# Side-chain edits to an antibody Fv modelled against KaiA

The starting design is an antibody Fv modelled against a mostly helical surface of KaiA, a circadian clock protein from cyanobacteria.

Target sequence: MRTADRQALLQQLKLDYSHILINYFTPDAPSPEKIDKFINALFCANIPVPQIIEMHMELIDEFSVQLKLEGLSDDTLLDYRLTLIDILAHLCELYRRSVPK

Starting design: VH: DVQLQESGPSLVKPSQTLSLTCSVTGDFTPILLWSWIRKFPGNRLEYMGYVNRRGKPNYNPSLKSRISITRDTSKNQYYLDLNSVTTEDTATYYCANPILGYWGQGTLVTVSA VL: DIVLTQSPATLSVTPGNSVSLSCRASQSVESYLHWYQQKSHESPRLLIKAATTRVSGIPSRFSGSGSGTDFTLSINSVETEDFGMYFCQQLYTKQLTFGGGTKLEIK

Co-folded model of the target and the binder:
């Protein structure tokens, strides 16, 4: 994959992840199908796990004050951590099933 | 990087509506609050308000009867409408996220007959 | 509204000397305070976020200190490119406010 095409993919994945992250534990939670589609996109693009974690940490740093101003509690940031754990657990299971015996 | 660019008229007559557009390009994923800020002659900065990702606005109370901030996510644009302007609304207008430190270049709008 | 009072209004300095700019809040803003630089005909440039954290790419001669109501921006060994306006901005409440500014000018 060309460097410019990979950067565009990562930018789109960051946007998709941000929408999942903000809504996961709210009434506007994305459907299981949308979440599965995102996880499969990470898997098929072979995105390194450390890069997914960097994406998450960047978003948390950038969001925290803006969310505070909107009246969201520190418990919301803990929910974001749980969202990451759920995504990584599902992704890890996909890698496990793809390993040859 | 994110880039913000204001566009709109530089001259508006009193009692008319001032309408500006902010075009957003680049990595705008970090932006949850889409703000307008103005700088008066004499270097006073005034936060005007924002619109959030769900389209819900929060306005400076001094402007609340005259201001509208809206967003079109399909075009990556957001807008300022300020009704019933007077010469006191002459200022440089910025689209910005001052929390993250992102600012457009600013556009001078003069209100005069 | 949270009022931010900056002092002095104007600070004259010879390049090479060090200065400190003050920002006082009318009530505690904890560490939710930004420092901005604005030169003539330019957009504001974020220098220090959260009272003390220098933004990437900002020279190390800039530093911020304080919390609560009293905040200081320090510039060690002022350079000619540093002259201009400096604003503090609180982000503790959604009614964001800016200080009146300090003009840093050549002596």
């Amino acid at each position: 994959m060309r460097t410019a095409d990979r950067q565009a993919l990562l930018q789109q994945l960051k946007l998709d992840y941000s929408h999942i992250l903000i809504n996961y534990f709210t009434p506007d939670a994305p459907s299981p199908e949308k979440i599965d589609k995102f996880i499969n996109a990470l898997f098929c693009a072979n995105i390194p796990v450390p890069q997914i974690i960097e994406m998450h940490m960047e978003l948390i740093d950038e969001f925290s004050v803006q969310l505070k101003l909107e009246g969201l509690s520190d418990d919301t940031l803990l929910d974001y951590r749980l969202t990451l754990i759920d995504i990584l657990a599902h992704l890890c299971e996909l890698y496990r099933r793809s390993v040859p015996k | 990087d994110v880039q913000l660019q204001e566009s709109g008229p530089s001259l508006v007559k009193p009692s008319q509506t001032l309408s500006l557009t902010c075009s957003v390009t680049g990595d705008f994923t970090p932006i949850l609050l889409w703000s307008w800020i103005r700088k008066f002659p004499g270097n006073r900065l005034e936060y005007m308000g924002y619109v959030n990702r769900r389209g819900k606005p929060n306005y400076n109370p001094s402007l609340k009867s005259r201001i509208s901030i809206t967003r079109d996510t399909s075009k990556n644009q957001y807008y300022l409408d300020l009704n019933s302007v007077t010469t006191e609304d002459t200022a440089t207008y910025y689209c910005a996220n001052p929390i993250l430190g992102y600012w457009g270049q600013g556009t001078l709008v003069t209100v005069s007959a | 509204d949270i009022v931010l009072t900056q002092s002095p209004a104007t600070l004259s300095v010879t390049p090479g000397n060090s200065v400190s700019l003050s920002c006082r809040a009318s009530q505690s803003v904890e560490s939710y305070l930004h420092w901005y630089q604005q030169k003539s005909h330019e957009s504001p440039r974020l220098l220090i976020k959260a009272a003390t954290t220098r933004v990437s790419g900002i020279p190390s001669r800039f530093s911020g200190s304080g919390s609560g109501t009293d905040f200081t921006l320090s510039i060690n060994s002022v350079e000619t490119e540093d002259f201009g306006m400096y604003f503090c901005q609180q982000l503790y409440t959604k009614q964001l406010t800016f200080g009146g500014g300090t003009k840093l000018e050549i002596k």

All structures and binding effects described here come from computation rather than experiment. Residues are numbered sequentially along each chain, not by an antibody scheme. Binder residues are labelled heavy or light, and the others belong to KaiA.

The interface centres on KaiA Q66, which forms hydrogen bonds with heavy N97 and the backbones of heavy P30, L32 and L33. Heavy I99 and L100, in CDR-H3, lie against the same helix. Heavy Y50 and N52 hydrogen-bond to KaiA E70, and heavy R53 reaches KaiA I22 and N23. Light Y32, L91 and Y92 between them cover KaiA V65 and K68, while light K49 forms a salt bridge with KaiA D61. This design is the first running best.

(1) Heavy L100W + light Y32E + light Y92W comes out behind the start in the prediction. Originally, heavy L100 rests against KaiA E62 and Q66, light Y32 covers KaiA V65 and K68, and the light Y92 backbone hydrogen-bonds to that lysine. The variant enlarges two side chains and replaces a packing ring with a charge. It cannot be placed reliably on the target, and the loss cannot be assigned to any one edit.

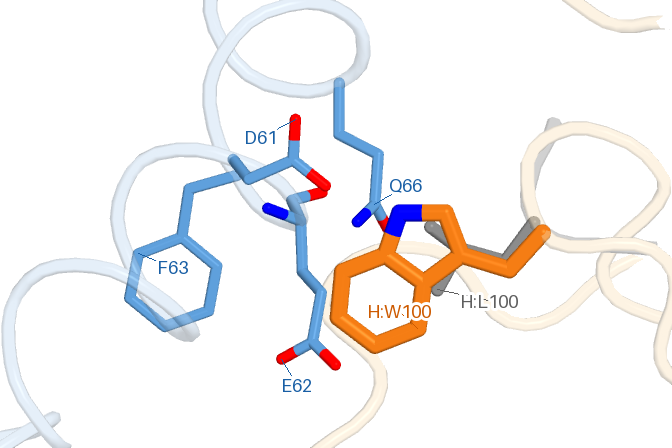
Heavy L100W is overlaid on the earlier pose beside KaiA D61, E62, F63 and Q66, with the old side chain gray, the new one orange and target residues blue. The close-ups each come from a single predicted structure, whose polar contacts are dashed; a bond that most other predictions lack is treated as absent in the text.

(2) Heavy R53Q leaves predicted binding about the same. The CDR-H2 arginine lies against KaiA I22 and hydrogen-bonds to N23, whereas glutamine only grazes these residues and T26. Heavy L100 also loses contact with KaiA E62. The arginine's contacts therefore appear to add little, and the start remains the running best.

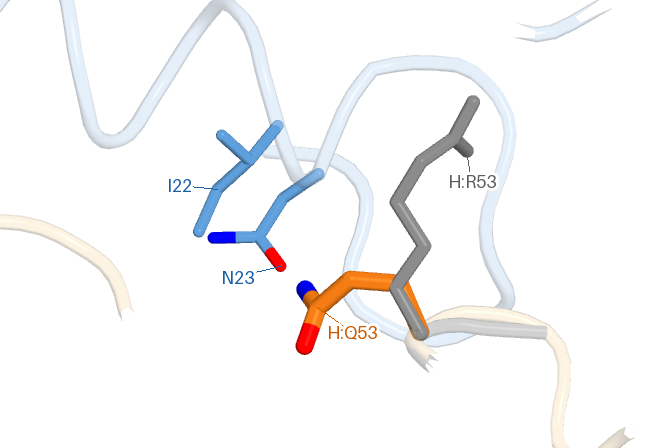
Heavy R53Q is shown with KaiA I22 and N23, the old binder overlaid on the new pose.

(3) Heavy G26T + heavy D27S + light K94W is a much poorer predicted binder. These positions are peripheral in the start: heavy G26 has no stable contact, heavy D27 brushes KaiA Q11, and light K94 brushes KaiA L69. The variant has no dependable pose, and such faint contacts do not explain the drop. Losing the glycine could alter the shape of CDR-H1, but that edit is not isolated.

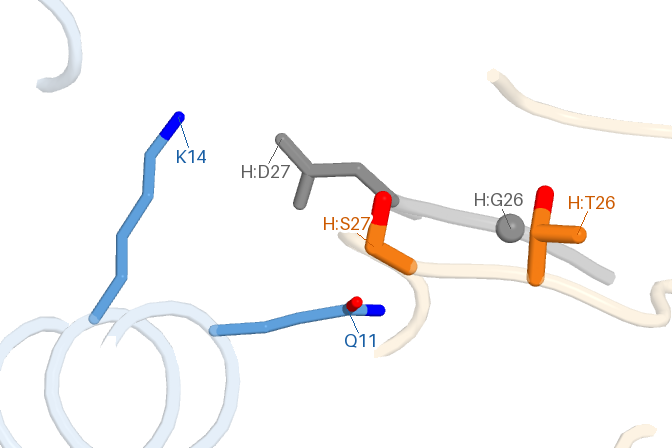
Heavy G26T + D27S is overlaid on the earlier pose near KaiA Q11 and K14.

(4) With heavy L33M, the prediction is essentially unchanged. This CDR-H1 residue keeps its backbone hydrogen bond and packing with KaiA Q66, while its other contact moves from KaiA E70 to L69. Methionine, also flexible and nonpolar, seems to serve as well as leucine. The edit is not carried forward.

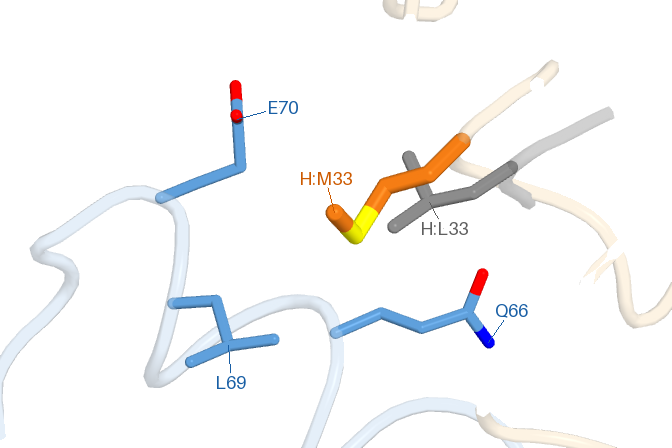
Heavy L33M is shown with KaiA Q66, L69 and E70.

(5) Heavy T29I comes out level with the running best in the prediction. Threonine only skims KaiA L15, S18, L59 and F63, while isoleucine settles against the last two. Heavy D27 gains contact with KaiA L15, and heavy P30 with KaiA S18 and H19. However, heavy P30 loses its backbone bond to KaiA Q66, and both it and heavy L100 leave KaiA E62. The gains and losses plausibly cancel, and the edit is not kept.

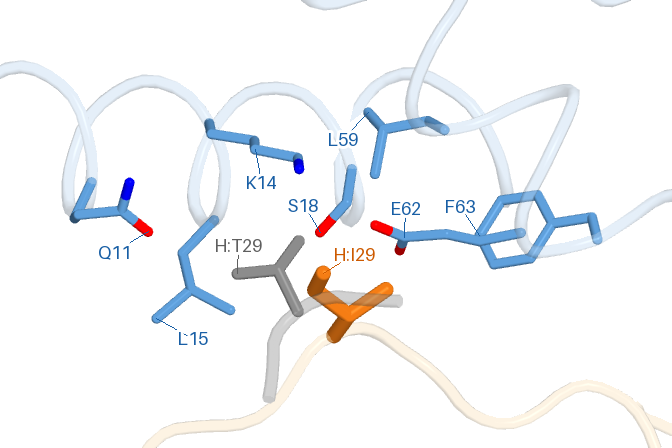
Heavy T29I is shown among KaiA residues including L15, S18, L59 and F63.

(6) Heavy L100F makes predicted binding much weaker. Leucine fits against KaiA E62 and Q66, but with phenylalanine no reliable complex emerges. A rigid aromatic ring may fit poorly against this part of the helix. That reading agrees with the tryptophan in variant 1, although the smaller loss there involves other edits.

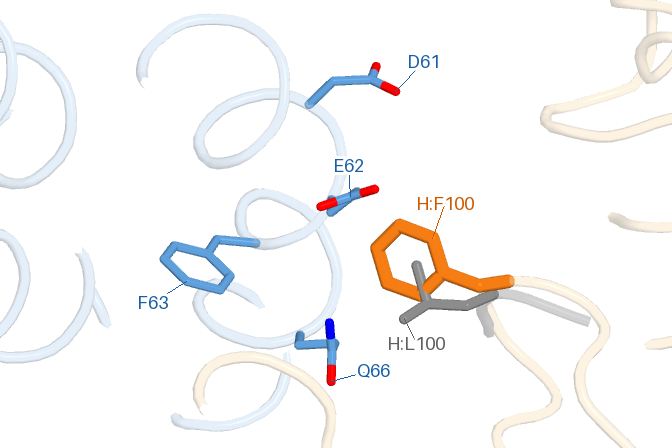
Heavy L100F is overlaid on the earlier pose beside KaiA D61, E62, F63 and Q66.

(7) Heavy L33E falls far behind in the prediction. The original leucine packs against KaiA Q66 and E70, and the variant's placement is too uncertain to assign new contacts. Since methionine is tolerated, the likely difficulty is a negative charge in a packed position next to the acidic KaiA E70.

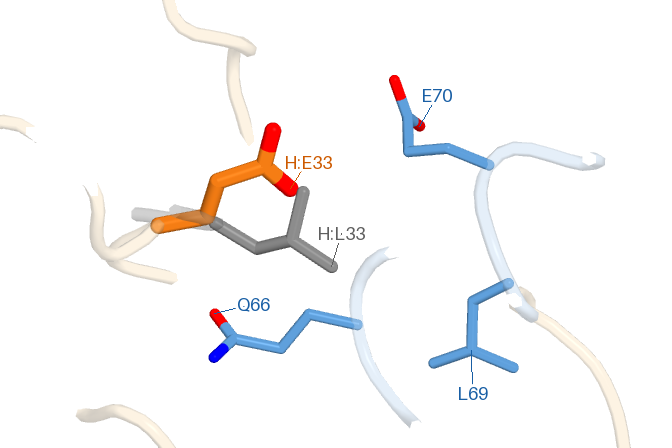
Heavy L33E is overlaid on the earlier pose beside KaiA Q66, L69 and E70.

(8) Heavy D27R is a poorer predicted binder than the start. Where aspartate hardly reaches KaiA Q11, arginine packs against it and forms a hydrogen bond, and heavy F28 gains contacts with KaiA K14, L15 and S18. Meanwhile, heavy P30 and L32 lose their backbone bonds to KaiA Q66, and heavy P30 leaves KaiA E62. The new contacts at the edge apparently fail to repay the changes at the centre.

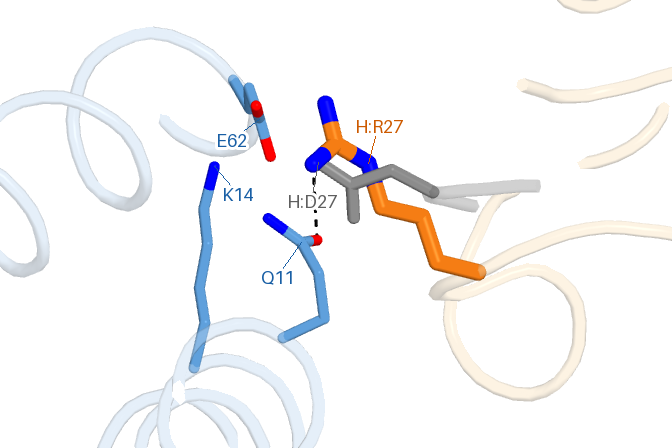
Heavy D27R is shown with KaiA Q11, K14 and E62.

(9) For heavy T29H, predicted binding is much weaker. Threonine sits lightly beside KaiA L15, S18, L59 and F63, and the histidine variant has no trustworthy pose. Given that isoleucine is accepted, this largely nonpolar site, or the loop itself, may suit a branched side chain better than a polar ring.

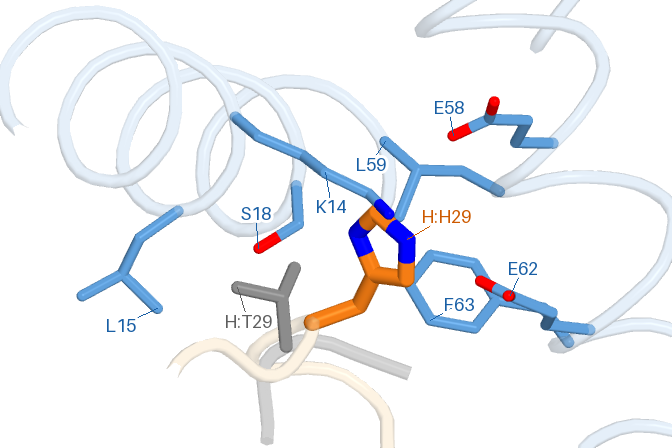
Heavy T29H is overlaid on the earlier pose among KaiA residues including L15, S18, L59 and F63.

(10) Heavy I31Y is neither a better nor a poorer predicted binder. Isoleucine has only marginal contact with KaiA Q66. Tyrosine packs against KaiA H19, I22 and F63, hydrogen-bonds to H19, and bonds through its backbone to Q66. The pose shifts, bringing heavy D27 and F28 onto KaiA L15 and light K94 onto KaiA L69. The same heavy P30 and L32 contacts disappear as in variant 8, which may offset these gains, and the edit is not retained.

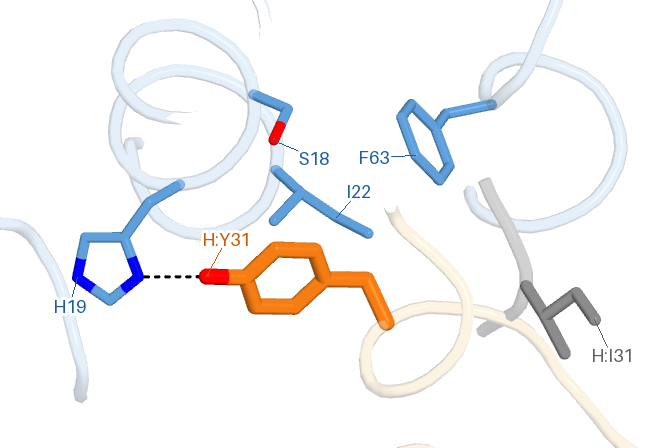
Heavy I31Y is shown with KaiA S18, H19, I22 and F63, the old binder overlaid on the new pose.

(11) Heavy D27L comes out behind in the prediction. Leucine exchanges the faint contact with KaiA Q11 for packing against L15, while heavy R53 loses contact with KaiA I22. Both a positive and a nonpolar replacement do worse than aspartate, suggesting that its small size or charge helps in a way its direct contacts do not reveal.

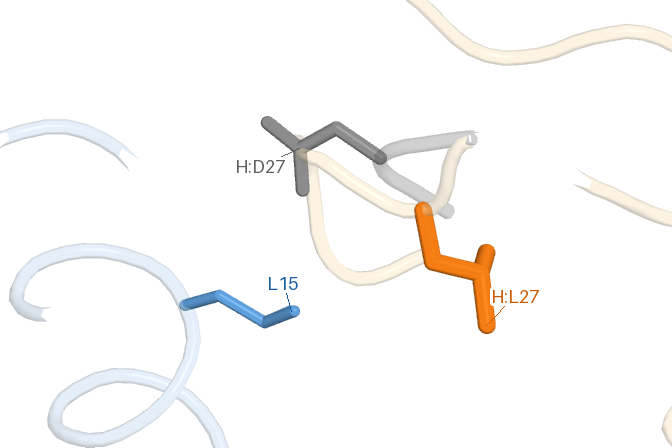
Heavy D27L is shown with KaiA L15, the old binder overlaid on the new pose.

(12) Heavy L33S + light Y32F + light L91Q gives far weaker predicted binding. In the start, heavy L33 lies against KaiA Q66 and E70, and both light residues cover KaiA V65. The variant cannot be positioned with confidence. Making two packing leucines polar could be costly, but their effects cannot be separated from each other or from the loss of the tyrosine hydroxyl.

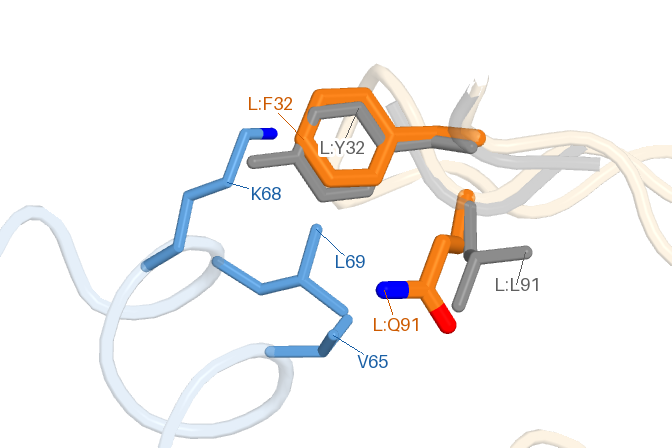
Light Y32F + L91Q is overlaid on the earlier pose beside KaiA V65, K68 and L69.

(13) Heavy F28Y comes out ahead of the start in the prediction and becomes the running best. Neither ring makes a lasting contact with the target, and the only gain is heavy D27 packing against KaiA Q11. The added hydroxyl may influence how CDR-H1 sits, but the contacts offer little explanation.

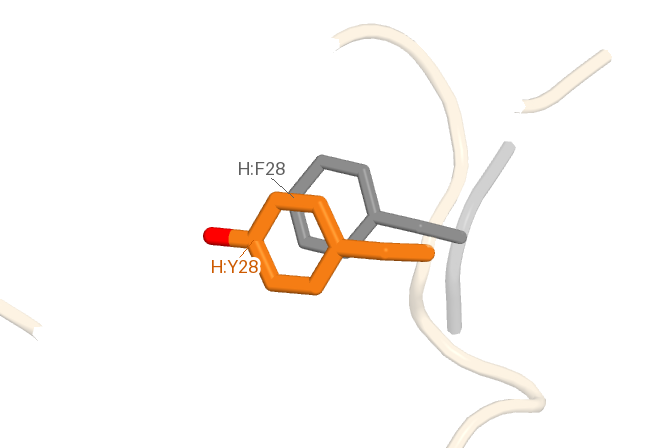
Heavy F28Y is shown with no KaiA residue close enough to be drawn.

(14) Adding heavy P30D to the running best makes predicted binding much stronger. Proline packs against KaiA E62 and bonds through its backbone to Q66, whereas aspartate packs against KaiA H19 and hydrogen-bonds to it. Heavy Y28 now meets KaiA L15, S18 and L59, although heavy D27 stops packing against KaiA Q11 and heavy L32 loses its hold on KaiA Q66. Removing proline's backbone constraint may let the loop settle against the helix carrying KaiA H19, with the carboxylate a suitable partner for that histidine. The edit is carried forward with heavy F28Y.

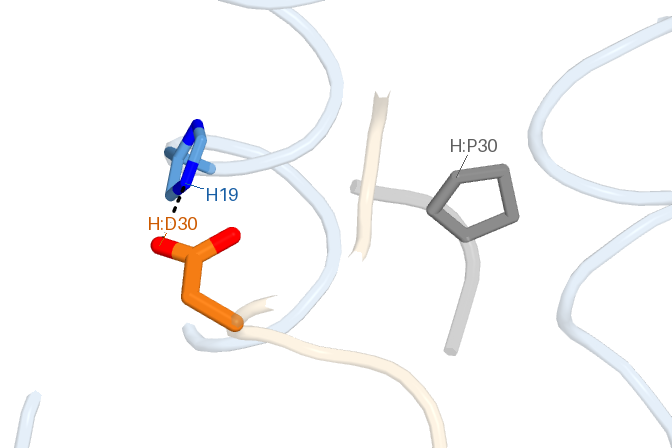
Heavy P30D is shown with KaiA H19, the old binder overlaid on the new pose.

(15) Heavy T29V + heavy L32K + heavy L100N is a better predicted binder than the running best, and all three edits are kept. Heavy K32 preserves leucine's packing against KaiA F63 and adds packing and a salt bridge with E62. Heavy N100 stays against KaiA E62 and gains a hydrogen bond to its backbone. Heavy position 29 has no stable contact before or after. Elsewhere, heavy I31 gains KaiA I22 and heavy L33 gains KaiA E70, while heavy Y28 loses KaiA S18 and L59. Heavy D27 loses a hydrogen bond to KaiA Q11 and approaches the like-charged E62. The new polar bonds to KaiA E62 are a plausible source of the improvement, but no edit is tested alone.

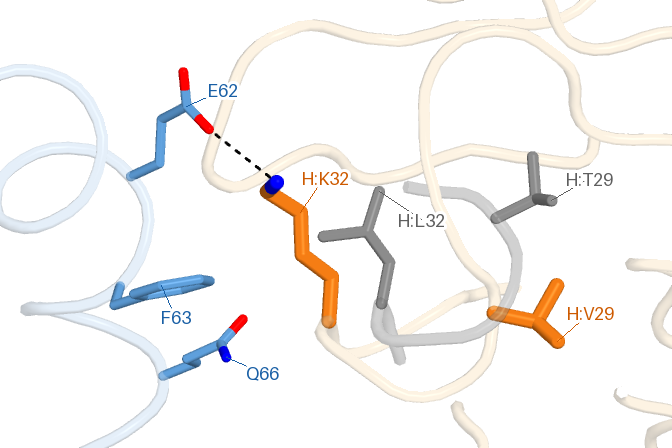
Heavy T29V + L32K is shown with KaiA E62, F63 and Q66.

The overall best is variant 15, which carries heavy F28Y + T29V + P30D + L32K + L100N and the original light chain. Its predicted binding is much stronger than that of the start, and its interface is modelled with confidence.

Final design: VH: DVQLQESGPSLVKPSQTLSLTCSVTGDYVDIKLWSWIRKFPGNRLEYMGYVNRRGKPNYNPSLKSRISITRDTSKNQYYLDLNSVTTEDTATYYCANPINGYWGQGTLVTVSA VL: DIVLTQSPATLSVTPGNSVSLSCRASQSVESYLHWYQQKSHESPRLLIKAATTRVSGIPSRFSGSGSGTDFTLSINSVETEDFGMYFCQQLYTKQLTFGGGTKLEIK

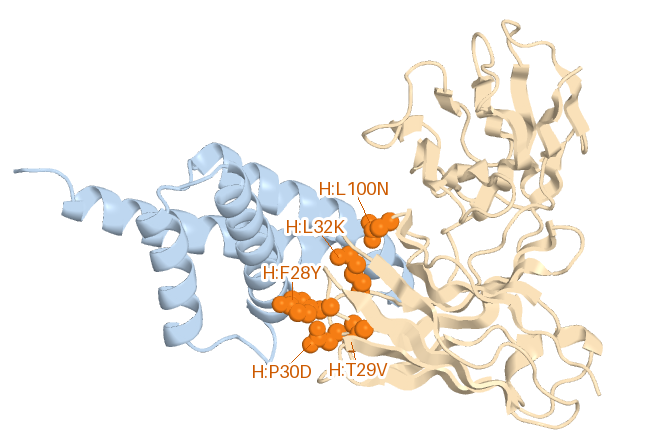
The final complex is shown with KaiA pale blue, the binder pale orange and side chains that differ from the start as orange spheres.

The predictions favor a binder that spans both helical stretches of this site. On the first, KaiA H19 takes a hydrogen bond from aspartate at heavy 30, the edit with the largest gain, while heavy Y28 and I31 supply aromatic and aliphatic packing around KaiA L15, H19 and I22. On the second, KaiA Q66 bonds to the backbones of heavy 31 and 33, and KaiA E70 to the polar side chains of heavy Y50 and N52. Lysines at heavy 32 and light 49 pair with KaiA E62 and D61, and heavy I99 and light Y32, L91 and Y92 cover the region of KaiA V65 and K68.

The predictions also favor a nonpolar side chain at heavy 33, a compact branched one at heavy 29, and leucine or asparagine at heavy 100. They disfavor glutamate at heavy 33, histidine at heavy 29, an aromatic ring at heavy 100, and arginine or leucine in place of heavy D27. Extra contacts alone do not assure stronger predicted binding, because edits in CDR-H1 often gain some at the expense of others.